Side-chain changes in a minibinder against a bacterial MIP18 family-like protein

The surface covered by the binder was one helix of a bacterial MIP18 family-like domain-containing protein, together with the proline-containing loop leading into it and parts of neighbouring loops. The binder had 88 residues and met this surface with three helices and a connecting loop. All structures and outcomes described here were model predictions, and none was tested in the laboratory.

Target sequence: MSLVSHEERILDALRAVIDPELGVNVVDLGLVYSAVALPNGDIAVQMTMTTPLCPLSAHLRAEAQSALRRAFPDVRVIDVQIVWEPPWDPSMMSDRARRALGWRE

Starting binder sequence: SNKWILAVENMRDDYDEDELRDTVGSFAEDFERARNMGSKEFLRQSRQLFIVFVKKFGISESEVREWLEEKFDDKDFVDYVIDLLFNQ

Each variant was built on the current lead, initially the starting binder, and compared with it.

The first variant was R33->E, in the binder's second helix, where arginine hydrogen-bonded to the backbone of target P52 and lay against W84. Relative to the starting binder, predicted affinity was greatly lowered, and the change was dropped. Glutamate only grazed target L53. It is shorter than arginine and cannot donate a hydrogen bond to a backbone carbonyl, which probably explained the loss.

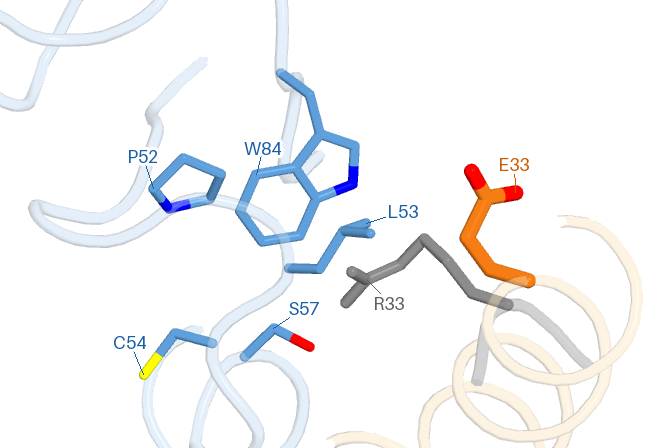
R33->E near target P52, L53 and W84, with the old side chain in gray, the new one in orange and target residues in blue. Throughout, dashed lines are the polar contacts of just the one model drawn; only those that persist from model to model count as bonds in the text.

F42->K + Q45->F altered the binder's third helix, where F42 covered target L53, C54 and P55, and Q45 touched P55. The affinity prediction showed a steep decline, and the pair was discarded. No reliable bound arrangement emerged. Placing a charge against a nonpolar loop was a plausible cause, though the bulk added at position 45 could also have been responsible.

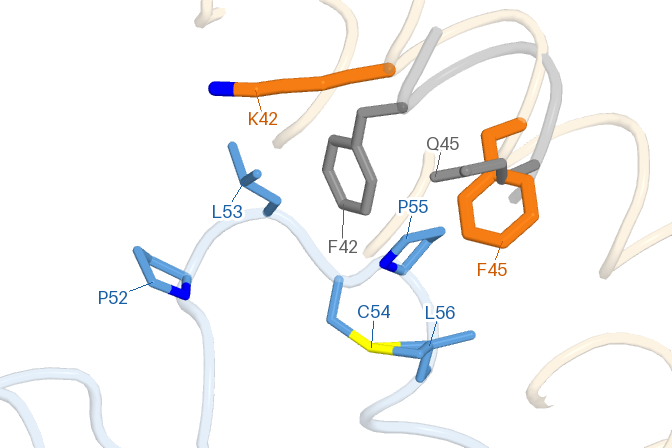
F42->K + Q45->F beside the target stretch from P52 to L56.

R12->S + Q45->E changed a loop arginine, which hydrogen-bonded to target S66 close to the positive R70, and the glutamine resting on target P55. The result was improved predicted binding, and this became the current lead. S12 only brushed target E63, while E45 still lay on P55. Relief of repulsion from R70 may have outweighed the lost hydrogen bond, but neither change was tried alone.

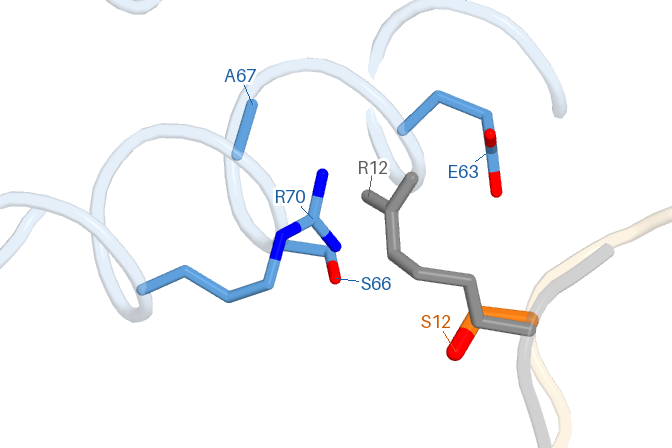
R12->S with target E63, S66 and R70.

E19->D + F27->M came next, both in the second helix. E19 formed a salt bridge with target R69, and F27 sat against A58. The modelled consequence was much weaker binding, so the lead was unchanged. The shorter D19 lost the bridge and scarcely reached target Q65, while M27 stayed on A58. Either the missing bridge or the loss of a rigid aromatic ring could have contributed.

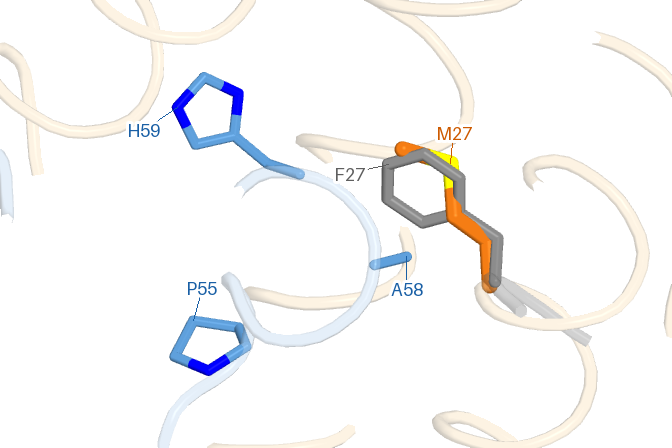
F27->M facing target P55, A58 and H59.

E19->Q + F42->I replaced the same partner of target R69 and the phenylalanine over L53, C54 and P55. Predicted affinity was neither clearly raised nor lowered, and the pair was not kept. Q19 rested against R69, and I42 retained only L53. New hydrogen bonds ran from binder S26 to target R61, and from binder D30 and R33 to the backbones of target A58 and C54. These may have compensated, but the R69 salt bridge did not appear indispensable.

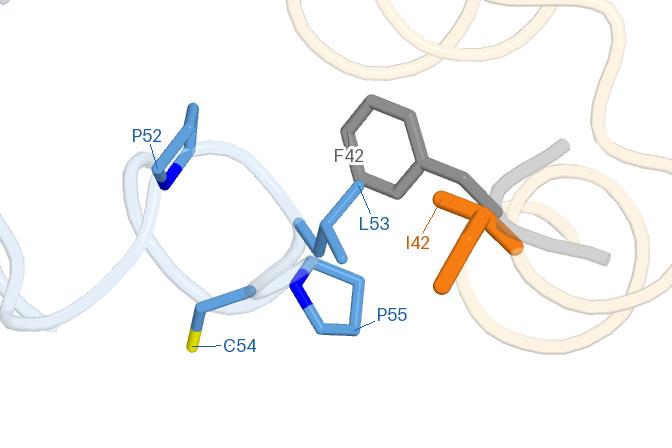
F42->I beside target L53, C54 and P55.

D30->V replaced a second-helix aspartate that hydrogen-bonded to target S57. Computed affinity fell far below that of the current lead, which stayed in place. The variant could not be positioned on the target with confidence. Valine has no polar side-chain group and is branched close to the backbone, so it probably suited neither the chemistry nor the space at the start of the target helix.

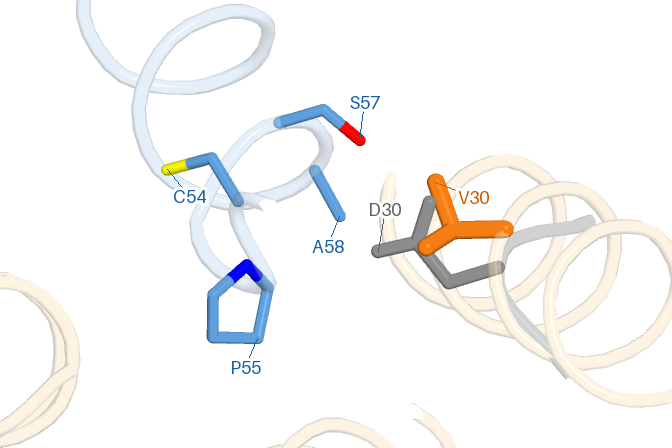
D30->V near target S57 and A58, with the variant laid onto the earlier design's pose.

S26->W, one helical turn away, replaced a serine that touched only target A58. On balance the prediction was for better binding, and this variant became the current lead. W26 spread across target A58, R61 and A62, and binder E29 gained a salt bridge with R61, although binder W4 no longer packed against target E21. The small alanines probably left room for a broad ring to cover surface that serine could not reach.

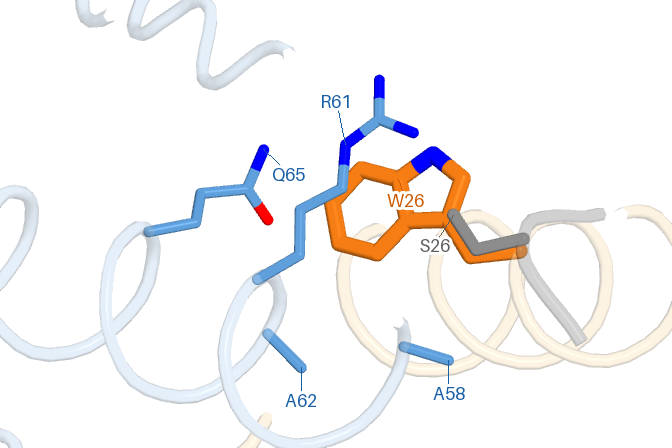
S26->W against target A58, R61, A62 and Q65.

F27->Y + S46->V changed the second-helix ring on target A58 and a third-helix serine that hardly reached P55. Together they strengthened predicted binding, and both were carried forward. Y27 kept the A58 contact, V46 settled against P55, and binder D22 gained a hydrogen bond to target Q65. Fuller nonpolar coverage of the proline was a reasonable explanation, though the tyrosine's share could not be separated out.

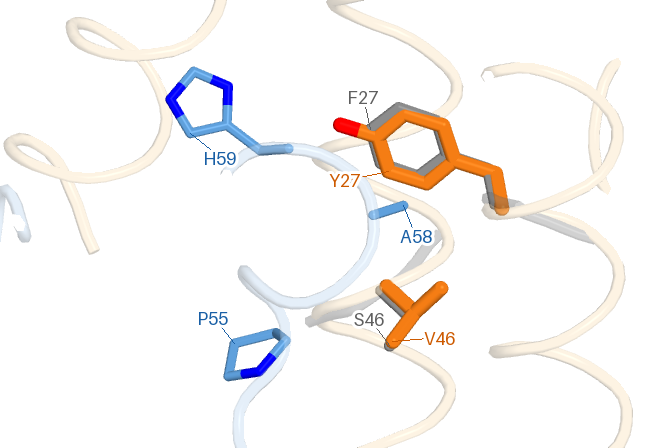
F27->Y + S46->V around target P55, A58 and H59.

V8->A shortened a first-helix side chain that rested on target H59. Predicted affinity was lowered relative to the current lead, and valine was retained. Alanine made only marginal contact with H59. Binder Y15 gained a hydrogen bond to the backbone of target E63, while binder D22 lost its bond to target Q65. Reduced packing against the histidine ring was the simplest explanation.

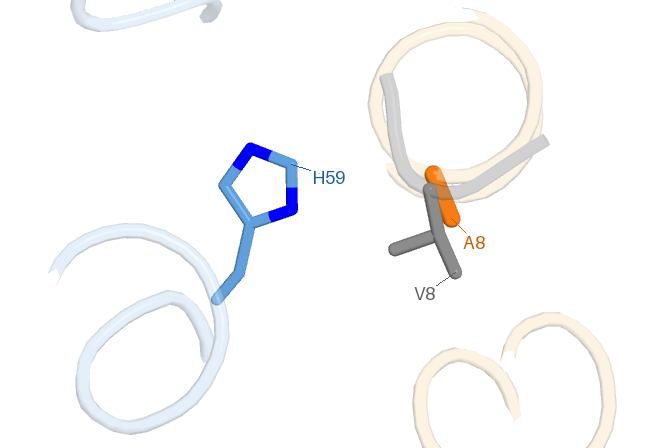
V8->A opposite target H59.

T23->V replaced a second-helix threonine that by now lay against target A62. The affinity estimate showed no real departure from the current lead, and the change was left out. Valine, which has nearly the same shape, kept the contact, suggesting that the hydroxyl mattered little. The bond from binder D22 to target Q65 disappeared, here without evident cost.

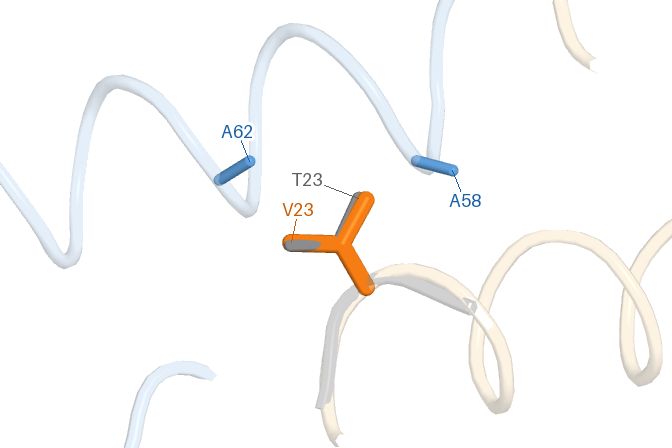
T23->V near target A58 and A62.

V8->M + F42->L changed the valine on target H59 and the phenylalanine on L53, C54 and P55. The net prediction was poorer binding, and the lead stood. M8 still touched H59, while L42 kept L53 and P55 but not C54. Binder W4, Y15 and D22 lost hydrogen bonds to target E21, the A62 backbone and Q65, respectively. Binder K3, D30 and M37 gained contacts with target E21, S57 and P52. This scattered rearrangement suggested a shifted fit that could not be assigned to either change.

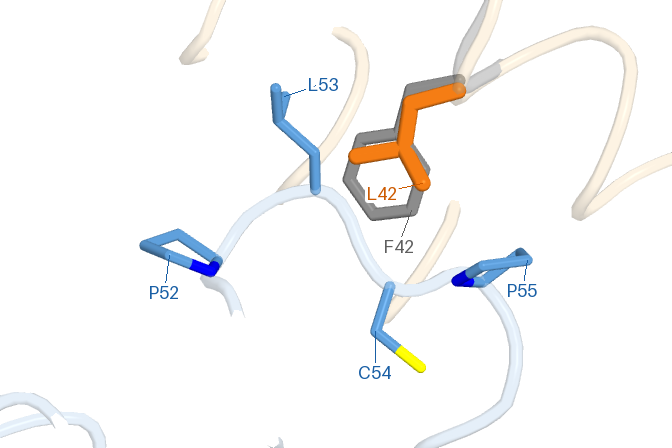
F42->L beside target L53, C54 and P55.

F42->M changed that same phenylalanine over the target's L53 to P55 loop, this time alone. Modelled binding was preserved, with no gain to carry forward. Methionine touched only L53. A nonpolar side chain there apparently sufficed without an aromatic ring, so the missing C54 contact was unlikely by itself to explain the previous result.

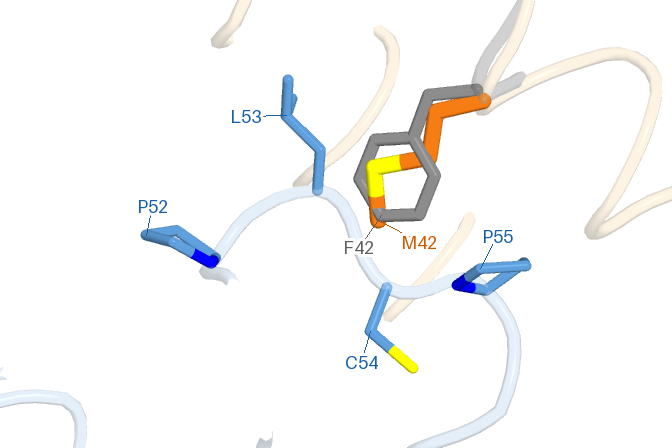
F42->M next to the target loop from P52 to P55.

Y15->Q replaced a loop tyrosine that lay on target A62 and S66 and hydrogen-bonded to E63 and the A62 backbone. Predicted affinity stayed about level, and the lead kept its tyrosine. Glutamine only skimmed S66, and binder D22 again lost its bond to target Q65. The contacts did not explain why so much could be given up.

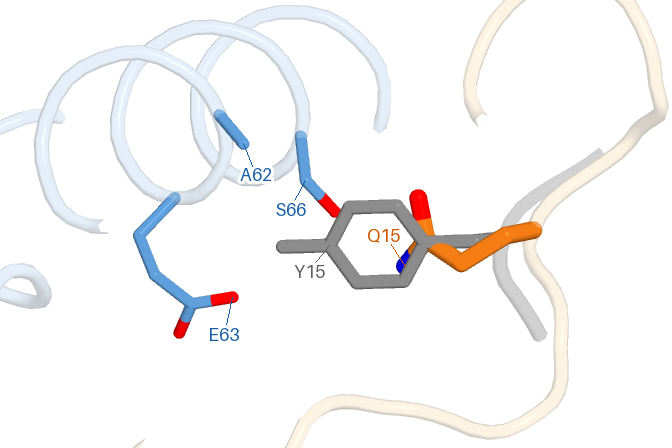
Y15->Q with target A62, E63 and S66.

D22->T replaced the second-helix aspartate that made the hydrogen bond to target Q65. Computed affinity showed no appreciable difference, and the change was not adopted. Threonine was barely in contact with Q65. The bond probably added little, as is common for polar contacts that compete with water.

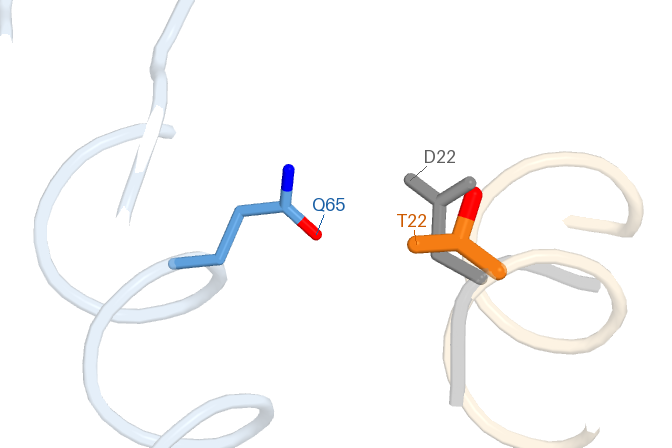
D22->T opposite target Q65.

M37->N + E45->D changed a second-helix methionine on target L53 and the third-helix glutamate on P55. Overall, predicted binding was unaffected, and the current lead remained. N37 had no consistent contact with the target, while D45 stayed against P55. The methionine may have been dispensable because binder F42 also covered L53.

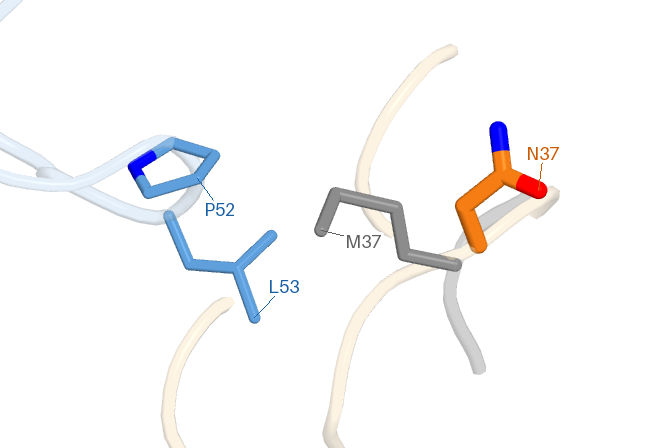
M37->N near target P52 and L53.

W4->V replaced a first-helix tryptophan that hydrogen-bonded to target E21 and lay on P55 and L56. Expected binding was essentially maintained, and the variant was set aside. Valine touched target E21 and L56, binder S1 took up a hydrogen bond to E21, and the bond from binder D22 to target Q65 was lost. The new bond from S1 may have offset the missing ring.

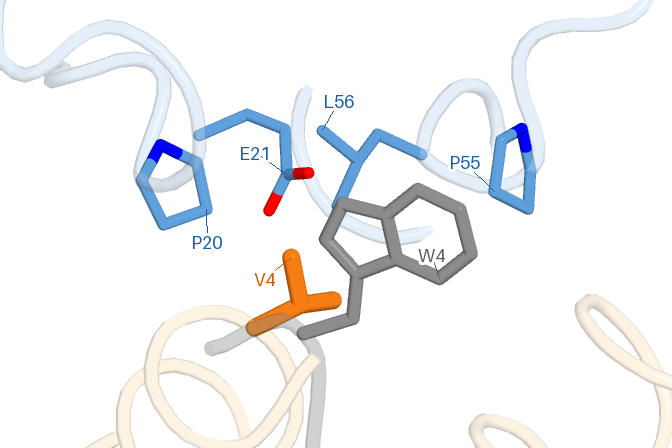
W4->V among target P20, E21, P55 and L56.

D22->M + S39->T changed the hydrogen-bond partner of target Q65 and a loop serine at the fringe of target L53. Against the current lead, predicted affinity moved neither way, and neither change was kept. M22 packed against Q65, and T39 remained at the fringe of L53. Position 22 again seemed to have no need of a hydrogen bond.

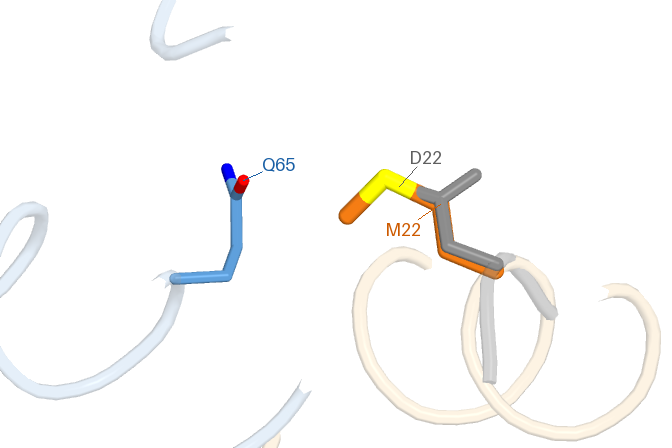
D22->M beside target Q65.

S12->H + W26->L changed the loop serine just within reach of target R70 and the tryptophan, which now spanned target A58, R61, A62 and Q65. The affinity prediction declined, and the pair was dropped. H12 hydrogen-bonded to target E63 and touched R70, but L26 covered only A58 and R61. Binder D22 left target Q65 and replaced binder E29 as the salt-bridge partner of R61, binder T23 moved from target A62 to A58, and binder D14 bonded to target S66. Given the earlier gain from tryptophan alone, its removal was the likelier cause, though histidine could have contributed.

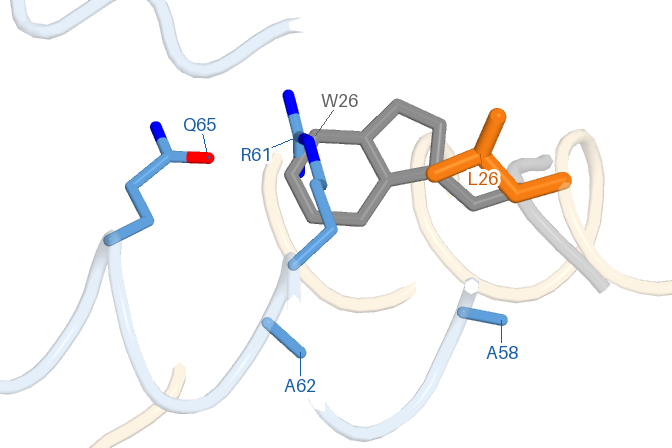
W26->L against target A58, R61, A62 and Q65.

E29->Q + L49->F changed the second-helix glutamate bridging to target R61 and a third-helix leucine on P55 and L56. The predicted result was far poorer binding, and the lead was retained. Q29 hardly touched R61, while F49 stayed on P55 and L56. Binder W4 gained packing on target P20 and E21, and binder D30 bonded to target S57, while binder D22 lost its bond to target Q65. The lost charge pair, crowding by the larger ring, or both could have been responsible.

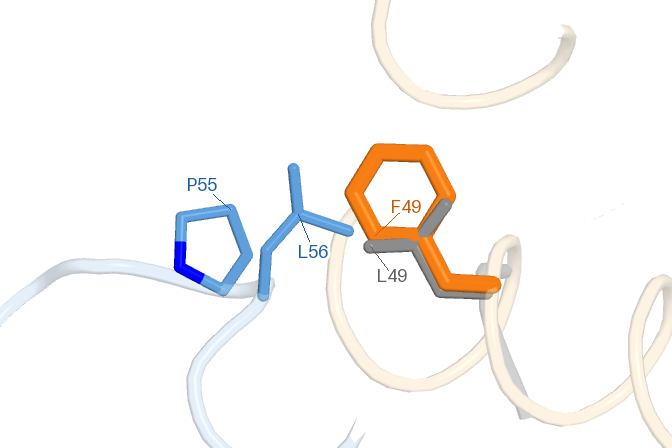
L49->F beside target P55 and L56.

The best design overall carried R12->S + S26->W + F27->Y + Q45->E + S46->V. Its predicted binding was far better than that of the starting binder, and its interface was modelled with confidence.

Final binder sequence: SNKWILAVENMSDDYDEDELRDTVGWYAEDFERARNMGSKEFLREVRQLFIVFVKKFGISESEVREWLEEKFDDKDFVDYVIDLLFNQ

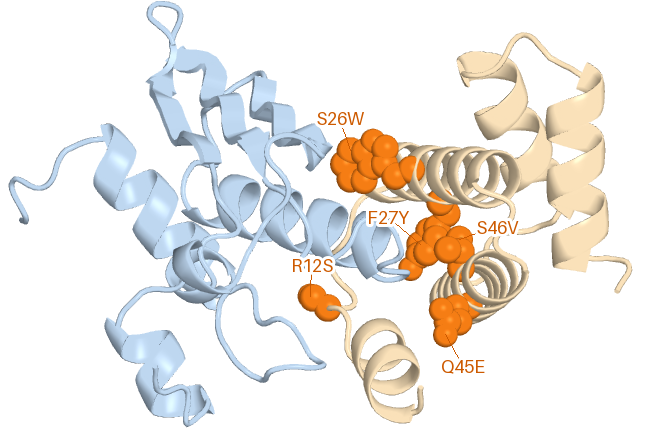
The whole final complex, with the target in pale blue, the binder in pale orange and side chains that differ from the start as orange spheres.

The predictions favored a broad aromatic side chain at binder position 26, over target A58, R61 and A62, and polar anchors at binder D30, near target S57 and the A58 backbone, and R33, at the target's P52 backbone and W84. They also favored valine over alanine at position 8, against target H59. These positions had the most direct evidence, from single changes.

More tentatively, the predictions favored nonpolar cover of the target's L53 to L56 stretch, with phenylalanine or methionine at binder position 42, valine at 46 and leucine at 49. Paired changes also pointed to an aromatic ring at 27, glutamate at 29 facing target R61, and a small neutral residue at 12 near target R70. Positions 4, 15, 22, 23 and 37 tolerated the replacements tried. The changes to avoid, on these predictions, were charge reversal at 33, a nonpolar residue such as valine at 30, shrinking 8 or 26, and probably lysine at 42.